# Mutating a nanobody against a Microbacterium DUF3263 protein

The target is a DUF3263 domain-containing protein from Microbacterium.

Target sequence: MASWPAMPAPTPADLLDFERAHPRHNGSKEEKIIRELGIGPARYYQLLARVAASPEGMQHDPLTARRVRERGSRRLVA

Starting nanobody, numbered sequentially rather than by an antibody scheme: QVQLVESGGGLVQVGGSLRLSCVVSGSIFGYGEMGWYRQAPGKRREMVADIPLANFIEYAGSVKGRFTISRDNAKKTSYLQMNNVKPEDTGVYYCRLGSSRDYWGQGTQVTVSS

The two are predicted to dock like this:
């Protein structure tokens, strides 16, 4: 188990890669977010939304970034 | 047991500078996201500056170009350099350490006087 400050800091690319690999939210994903990225699940989604809207995120994985942005827009309309 | 202690607050004149420090004691799992928030009287606590991810720094629009956040992982410390301060910067400044849960400091008062 890695502790701060020894655990590597995740990058914007790491968040998009993780979201691409785990597109559906569930308890297993929450556990992996904590274990693999070292951040809380609620915070993960807040940061994911920011990364998906950023130039860095759109350059890294434009399809995943678009999917994240579109998911957020549908929630606001519905 | 994790503790965050802010320091460096105080009285500063409009246009002046102040440097805040936050020292973390104890250990946490995961990445320790470090940030600074502030709360003015009668207002909600708001983000000022944050380092949520490697090479990803965010600022509130009202402080961009004036404030700089940095961190020293070896010393488990974050810094907020406040330049060209304005009256609206007055408030209690809190440091935040984020991981699987949030940890907050006690706050340090910054008062900008004319």

All structures and binding effects here are computed predictions, presumably sensible estimates, and none has been measured.

## CDR2 and its neighboring loops

Step 1 is p.Gly32Thr/p.Pro52Asn/p.Phe56Leu. In the starting binder, Gly32 grazes target Trp4, Pro52 rests on target Leu47, and Phe56 lies against target Pro12 and Val51. The variant ranks lower than the start, which remains the incumbent. It cannot be placed reliably on the target. A polar asparagine beside leucine, or the loss of an aromatic ring, may spoil the hydrophobic fit.

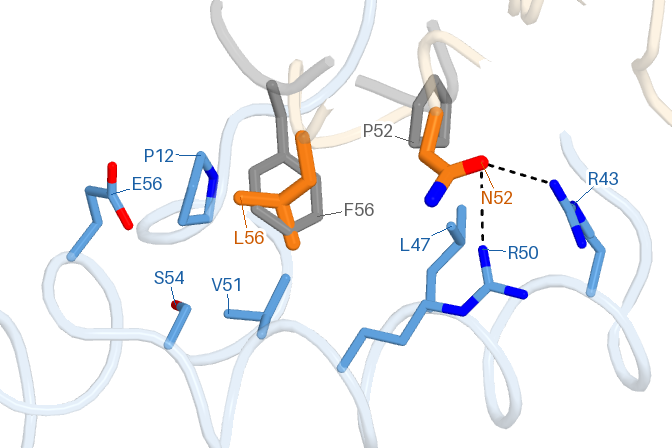
Binder p.Phe56Leu and p.Pro52Asn, with old side chains gray, new ones orange, and target residues, including Pro12, Leu47 and Val51, blue. Only one of the repeated predictions is pictured each time, with dashes for its possible hydrogen bonds; some don't hold up in repeat predictions, and the text doesn't count them.

Step 2, p.Asn55Asp/p.Gly98Tyr, changes two binder residues that have no consistent contact with the target. Computed binding goes up, and both mutations carry forward. Binder Asp55 only brushes target Thr11 and Pro12, while binder Tyr98 settles against target Arg43. An aromatic ring suits arginine's flat, charged end, so tyrosine is the likelier contributor, though neither mutation is tested alone. Meanwhile, backbone hydrogen bonds disappear between binder Ile28 and Gly30 and target Trp4, and between binder Tyr31 and target Gly38.

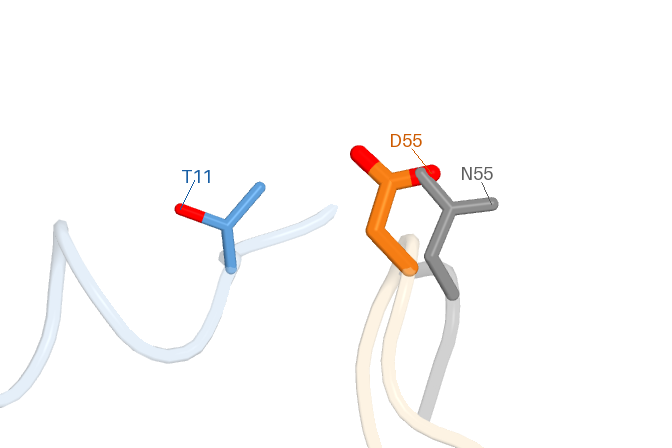
Binder p.Asn55Asp beside target Thr11.

Step 3 brings p.Gly30Phe/p.Glu58Tyr. Binder Gly30 skims target Pro5, Ala6 and Gly38, and binder Glu58 forms a salt bridge with target Arg50. The result is a large predicted loss, with no dependable complex to inspect. Phenylalanine may crowd a spot where CDR1 runs close to the target, and tyrosine may be too bulky beside the arginine.

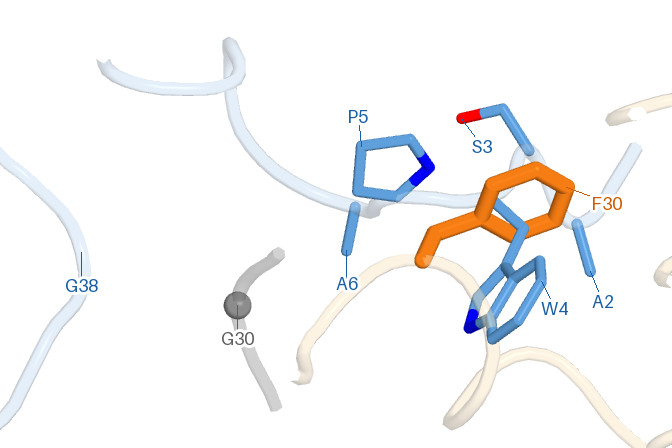
Binder p.Gly30Phe, laid onto the earlier design's pose, near target Trp4, Pro5, Ala6 and Gly38.

Step 4 is the single mutation p.Pro52Trp. In the incumbent, this proline touches both Leu47 and Arg50 on a target helix. The variant is predicted to bind far more weakly, and its position on the target becomes uncertain. The simplest inference is that the space against this helix cannot accommodate an indole.

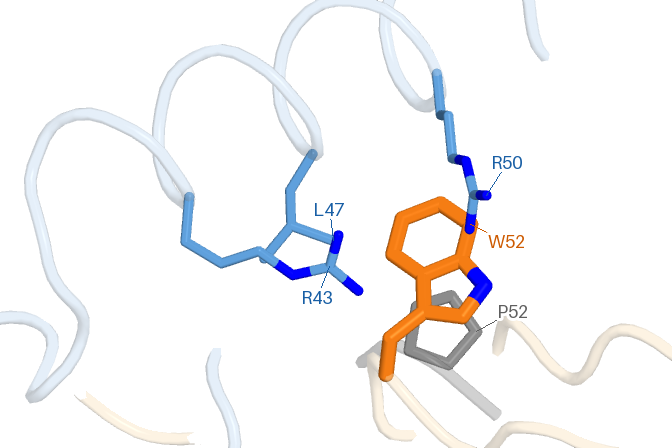
Binder p.Pro52Trp with target Arg43, Leu47 and Arg50.

In step 5, p.Phe29Ser/p.Tyr98Glu replaces two binder aromatics: Phe29, now against target Gly38, and Tyr98, against target Arg43. Computed binding drops steeply, and no clear binding mode emerges. Glutamate looks like a natural partner for arginine, but it is costly to desolvate and offers no ring to lean on. That may be the problem, although this step alone cannot clear the serine.

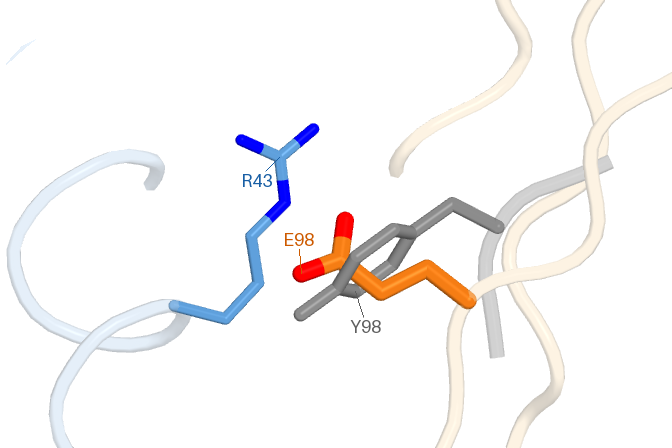
Binder p.Tyr98Glu next to target Arg43.

Step 6 combines p.Phe29Ser/p.Gly32Thr/p.Pro52Ile. Binder Phe29 touches target Gly38, binder Gly32 has no stable partner, and binder Pro52 meets target Leu47 and Arg50. This is a predicted gain, and all three join the incumbent. Binder Ile52 keeps the proline's partners, while Ser29 and Thr32 make no lasting contact. Nearby, binder Tyr31 picks up target Ile39 and Leu47, and binder Phe56 loses target Val51. Isoleucine may fit the helix better, or the loops may settle differently together. The serine and threonine each appeared in an earlier losing variant, which shifts suspicion toward their companions there.

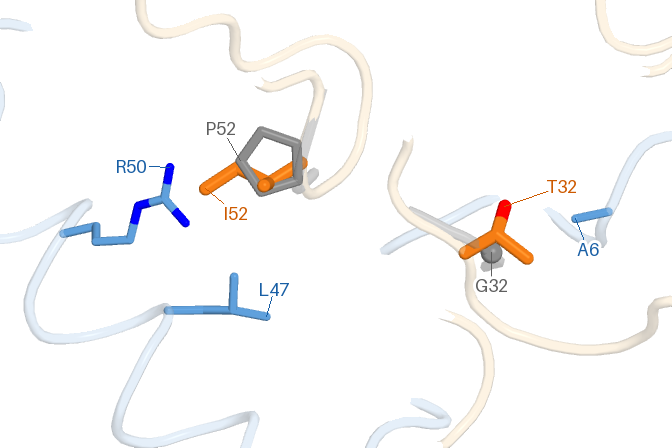
Binder p.Pro52Ile and p.Gly32Thr with target Ala6, Leu47 and Arg50.

## Around target Ala9, Pro10 and Arg43

Step 7 is p.Ser29Arg/p.Ala54Pro/p.Tyr98Asp. Binder Ser29 has no regular partner, and binder Tyr98 leans on target Arg43. Binder Ala54 nestles against target Ala9 and Thr11, with a backbone hydrogen bond to target Pro10. The variant ranks far lower and yields no trustworthy arrangement. Proline lacks an amide hydrogen and restricts the backbone, so it could disrupt that bond. Losing the tyrosine ring could also matter.

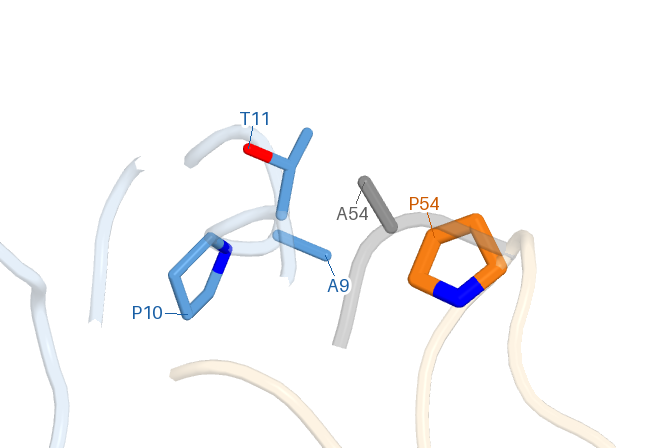
Binder p.Ala54Pro alongside target Ala9, Pro10 and Thr11.

Step 8 tries p.Ser29Arg/p.Tyr31Phe/p.Tyr98Ser. It revisits the binder's unengaged Ser29 and its Tyr98 on target Arg43, and adds binder Tyr31, which contacts target Ala9, Ile39 and Leu47. A large predicted loss follows, with the new contacts unresolved. The missing hydroxyl at binder position 31, the missing ring at 98 and the added charge at 29 are all plausible causes.

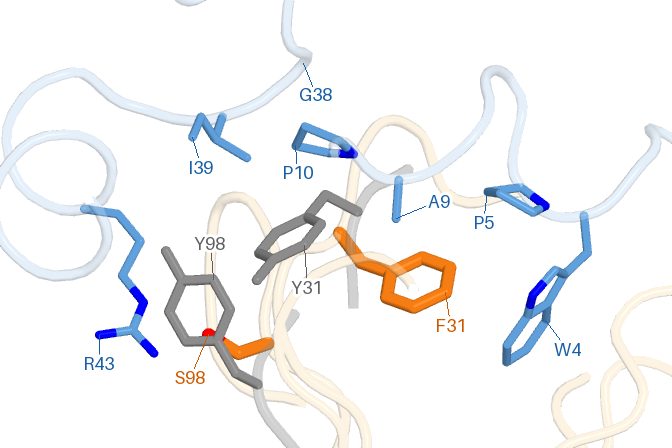
Binder p.Tyr31Phe and p.Tyr98Ser among target residues including Ala9, Ile39 and Arg43.

## Facing target Arg50

Step 9 makes only p.Glu58Gln, at the binder glutamate that forms a salt bridge with target Arg50. The variant is predicted to bind more tightly and becomes the incumbent. Binder Gln58 reaches the same arginine through a hydrogen bond. The contacts alone do not explain the gain. Possibly the neutral amide costs less to desolvate while keeping the same reach, since a salt bridge does not always repay the water it displaces.

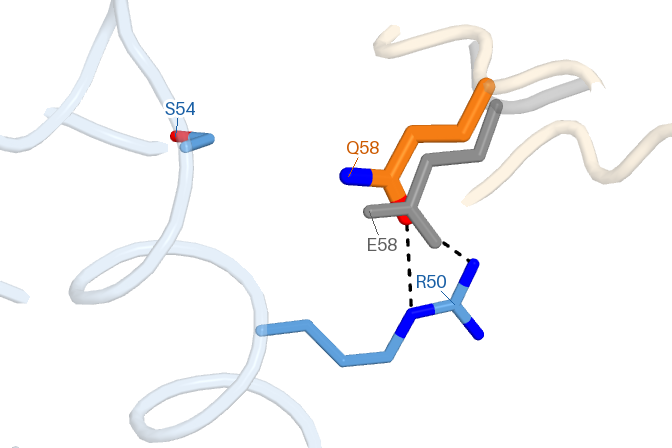
Binder p.Glu58Gln with target Arg50 and Ser54.

Step 10, p.Gln58Trp, puts an indole in place of that hydrogen-bonding partner of target Arg50. Computed binding goes down sharply, so the glutamine stays. Binder Trp58 makes only glancing contact with the arginine, and the hydrogen bond is gone. A ring needs suitable geometry to pair with arginine, and this site seems to prefer a flexible polar side chain.

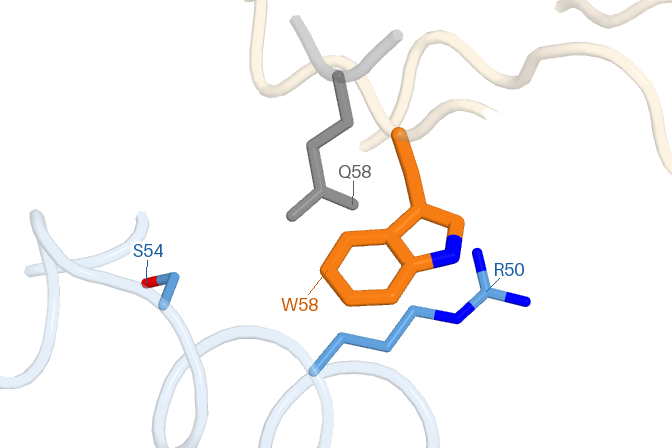
Binder p.Gln58Trp with target Arg50 and Ser54.

## The target's N-terminal stretch, from Trp4 to Pro12

Step 11 is p.Thr32Leu/p.Ala54Thr/p.Leu97Tyr. In the current incumbent, binder Thr32 and Leu97 both touch target Trp4. Binder Ala54 still sits by target Ala9 and Thr11 and bonds to the backbone of target Pro10. The predicted loss is large, and the complex is too uncertain to read. All three side chains grow, so crowding around the tryptophan or the backbone pairing is a reasonable guess.

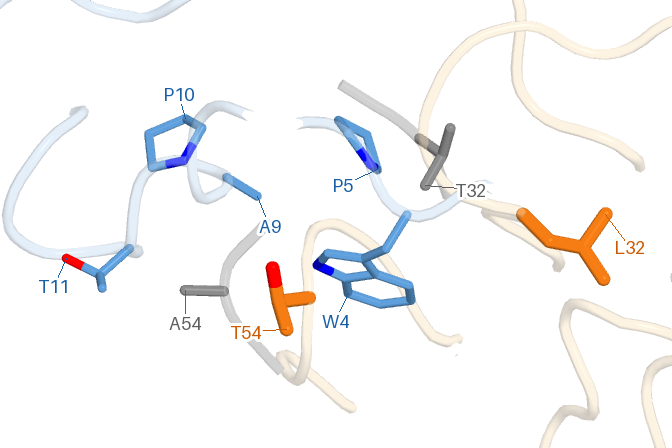
Binder p.Ala54Thr and p.Thr32Leu near target Trp4, Ala9, Pro10 and Thr11.

Step 12 pairs p.Tyr31Phe/p.Phe56Ile. Binder Tyr31 lies among target Ala9, Ile39 and Leu47, while binder Phe56 now spans target Pro12 and Glu56. The pair ranks far below the incumbent, without a credible bound structure. Both replacements are hydrophobic, which suggests that greasiness is not enough: the tyrosine's hydroxyl, the phenylalanine's flat face, or both may count.

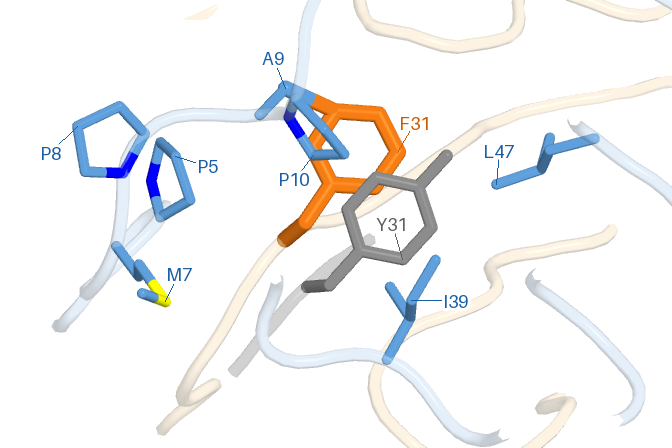
Binder p.Tyr31Phe amid target residues including Ala9, Pro10, Ile39 and Leu47.

Step 13 introduces p.Gly30Val/p.Thr32Leu/p.Phe56Tyr. On the binder, Gly30 lightly touches target Pro5 and Ala6, Thr32 meets target Trp4, and Phe56 meets target Pro12 and Glu56. Predicted binding is much weaker, and the nanobody finds no convincing placement. Enlarging binder positions 30 and 32 also accompanied losses in steps 3 and 11, so CDR1 may be short of room. The added hydroxyl cannot be judged separately.

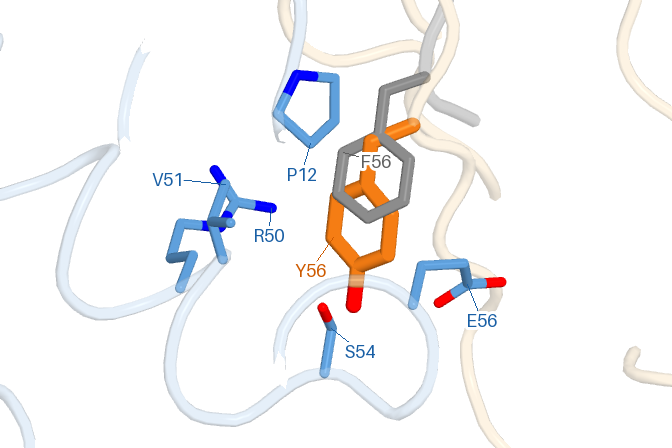
Binder p.Phe56Tyr near target Pro12, Val51 and Glu56.

## The target helix from Arg43 to Val51 and its surroundings

In step 14, p.Phe56Trp/p.Tyr98Pro alters the binder rings that cover target Pro12 and Glu56, and target Arg43, respectively. Computed binding falls a long way, leaving no reliable view of the contacts. Proline removes the arginine's aromatic partner and could distort CDR3, while tryptophan may overfill the phenylalanine's site.

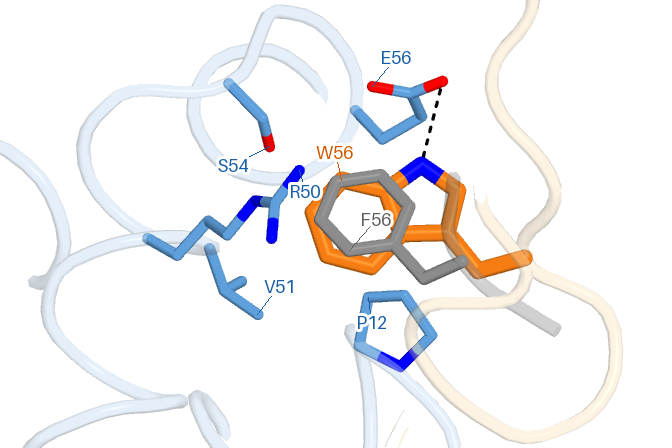
Binder p.Phe56Trp near target Pro12, Val51 and Glu56.

Step 15 is p.Glu33Gln/p.Ile52Asp. Binder Glu33 holds a salt bridge to target Arg43, and binder Ile52 presses against target Leu47 and Arg50. The variant ranks much lower, and how it would dock is unclear. Aspartate probably pays for placing charge beside leucine, even with an arginine nearby. Neutralizing the glutamate may hurt too, as the gain from the same swap in step 9 need not transfer to another site.

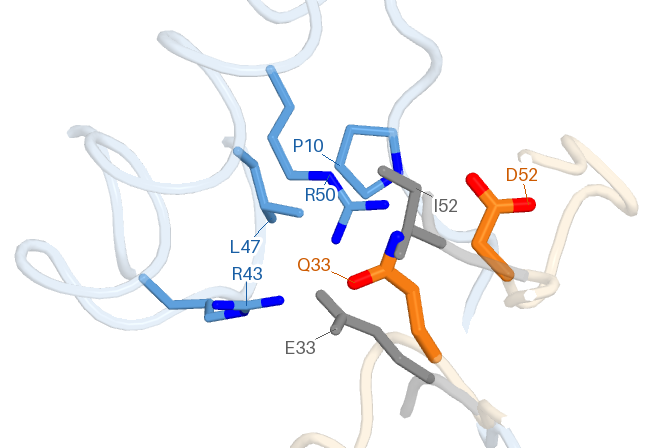
Binder p.Ile52Asp and p.Glu33Gln, laid onto the earlier design's pose, with target Pro10, Arg43, Leu47 and Arg50.

Step 16 applies p.Ile52Tyr/p.Phe56Leu, replacing the isoleucine on target Leu47 and Arg50 and the phenylalanine on target Pro12 and Glu56. It gives a large predicted loss. Binder Tyr52 retains both partners, but binder Leu56 reaches only target Pro12. Binder Tyr31 also gains target Pro10, while binder Ala54 loses target Ala9. The bigger residue may nudge CDR2 out of place as the smaller one covers less surface.

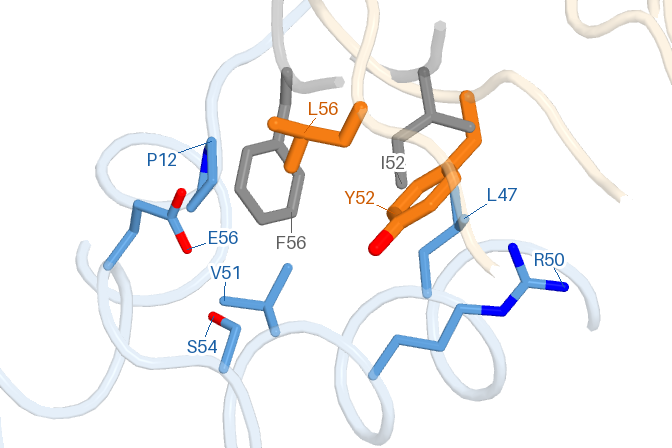
Binder p.Phe56Leu and p.Ile52Tyr with target residues including Pro12, Leu47, Arg50 and Glu56.

## The whole interface

The best design is the incumbent from step 9, carrying p.Phe29Ser/p.Gly32Thr/p.Pro52Ile/p.Asn55Asp/p.Glu58Gln/p.Gly98Tyr. It ranks far higher than the start, and its interface is predicted with moderate confidence.

Final sequence: QVQLVESGGGLVQVGGSLRLSCVVSGSISGYTEMGWYRQAPGKRREMVADIILADFIQYAGSVKGRFTISRDNAKKTSYLQMNNVKPEDTGVYYCRLYSSRDYWGQGTQVTVSS

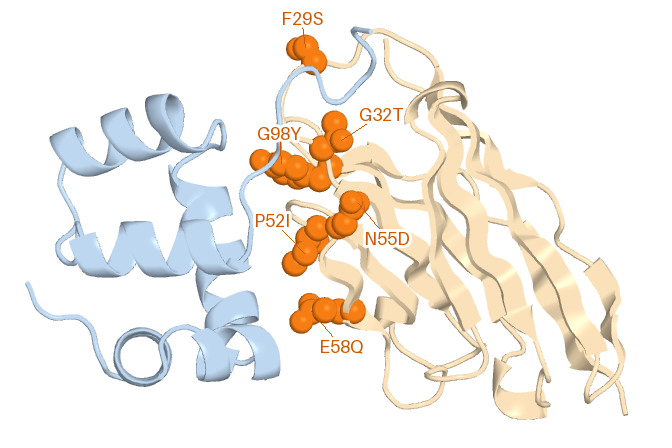
The final complex, with the target pale blue, the binder pale orange, and side chains that differ from the start as orange spheres.

The predictions favor a closely fitted hydrophobic center around target Pro10, Pro12, Leu15 and Leu47. Binder Leu53, never varied, touches all four, flanked by binder Tyr31, Ile52 and Phe56. Position 52 appears to suit a medium aliphatic side chain, and every variant replacing Tyr31 or Phe56 ranks lower, though always with other mutations present. The binder's small Ala54 supplies a backbone bond to target Pro10. Target Trp4 is cradled by binder Val24, Ile28, Thr32, Met34, Lys76 and Leu97, with a backbone hydrogen bond from binder Asn73, so the framework takes part too.

At target Arg43, the favored partners are an acid and an aromatic ring, binder Glu33 and Tyr98. At target Arg50, they are an acid and a neutral amide: binder Asp50, originally paired with target Arg43, and binder Gln58, the only gain traced to a single mutation. Binder Arg96 sits near both arginines, a possible repulsion left untested.

On the binder, the predictions argue most directly against tryptophan at 52 or 58. More tentatively, since those mutations come in groups, they discourage asparagine, aspartate or tyrosine at 52, larger residues at 30 and 54, leucine at 32, and giving up the charge at 33 or the ring at 98.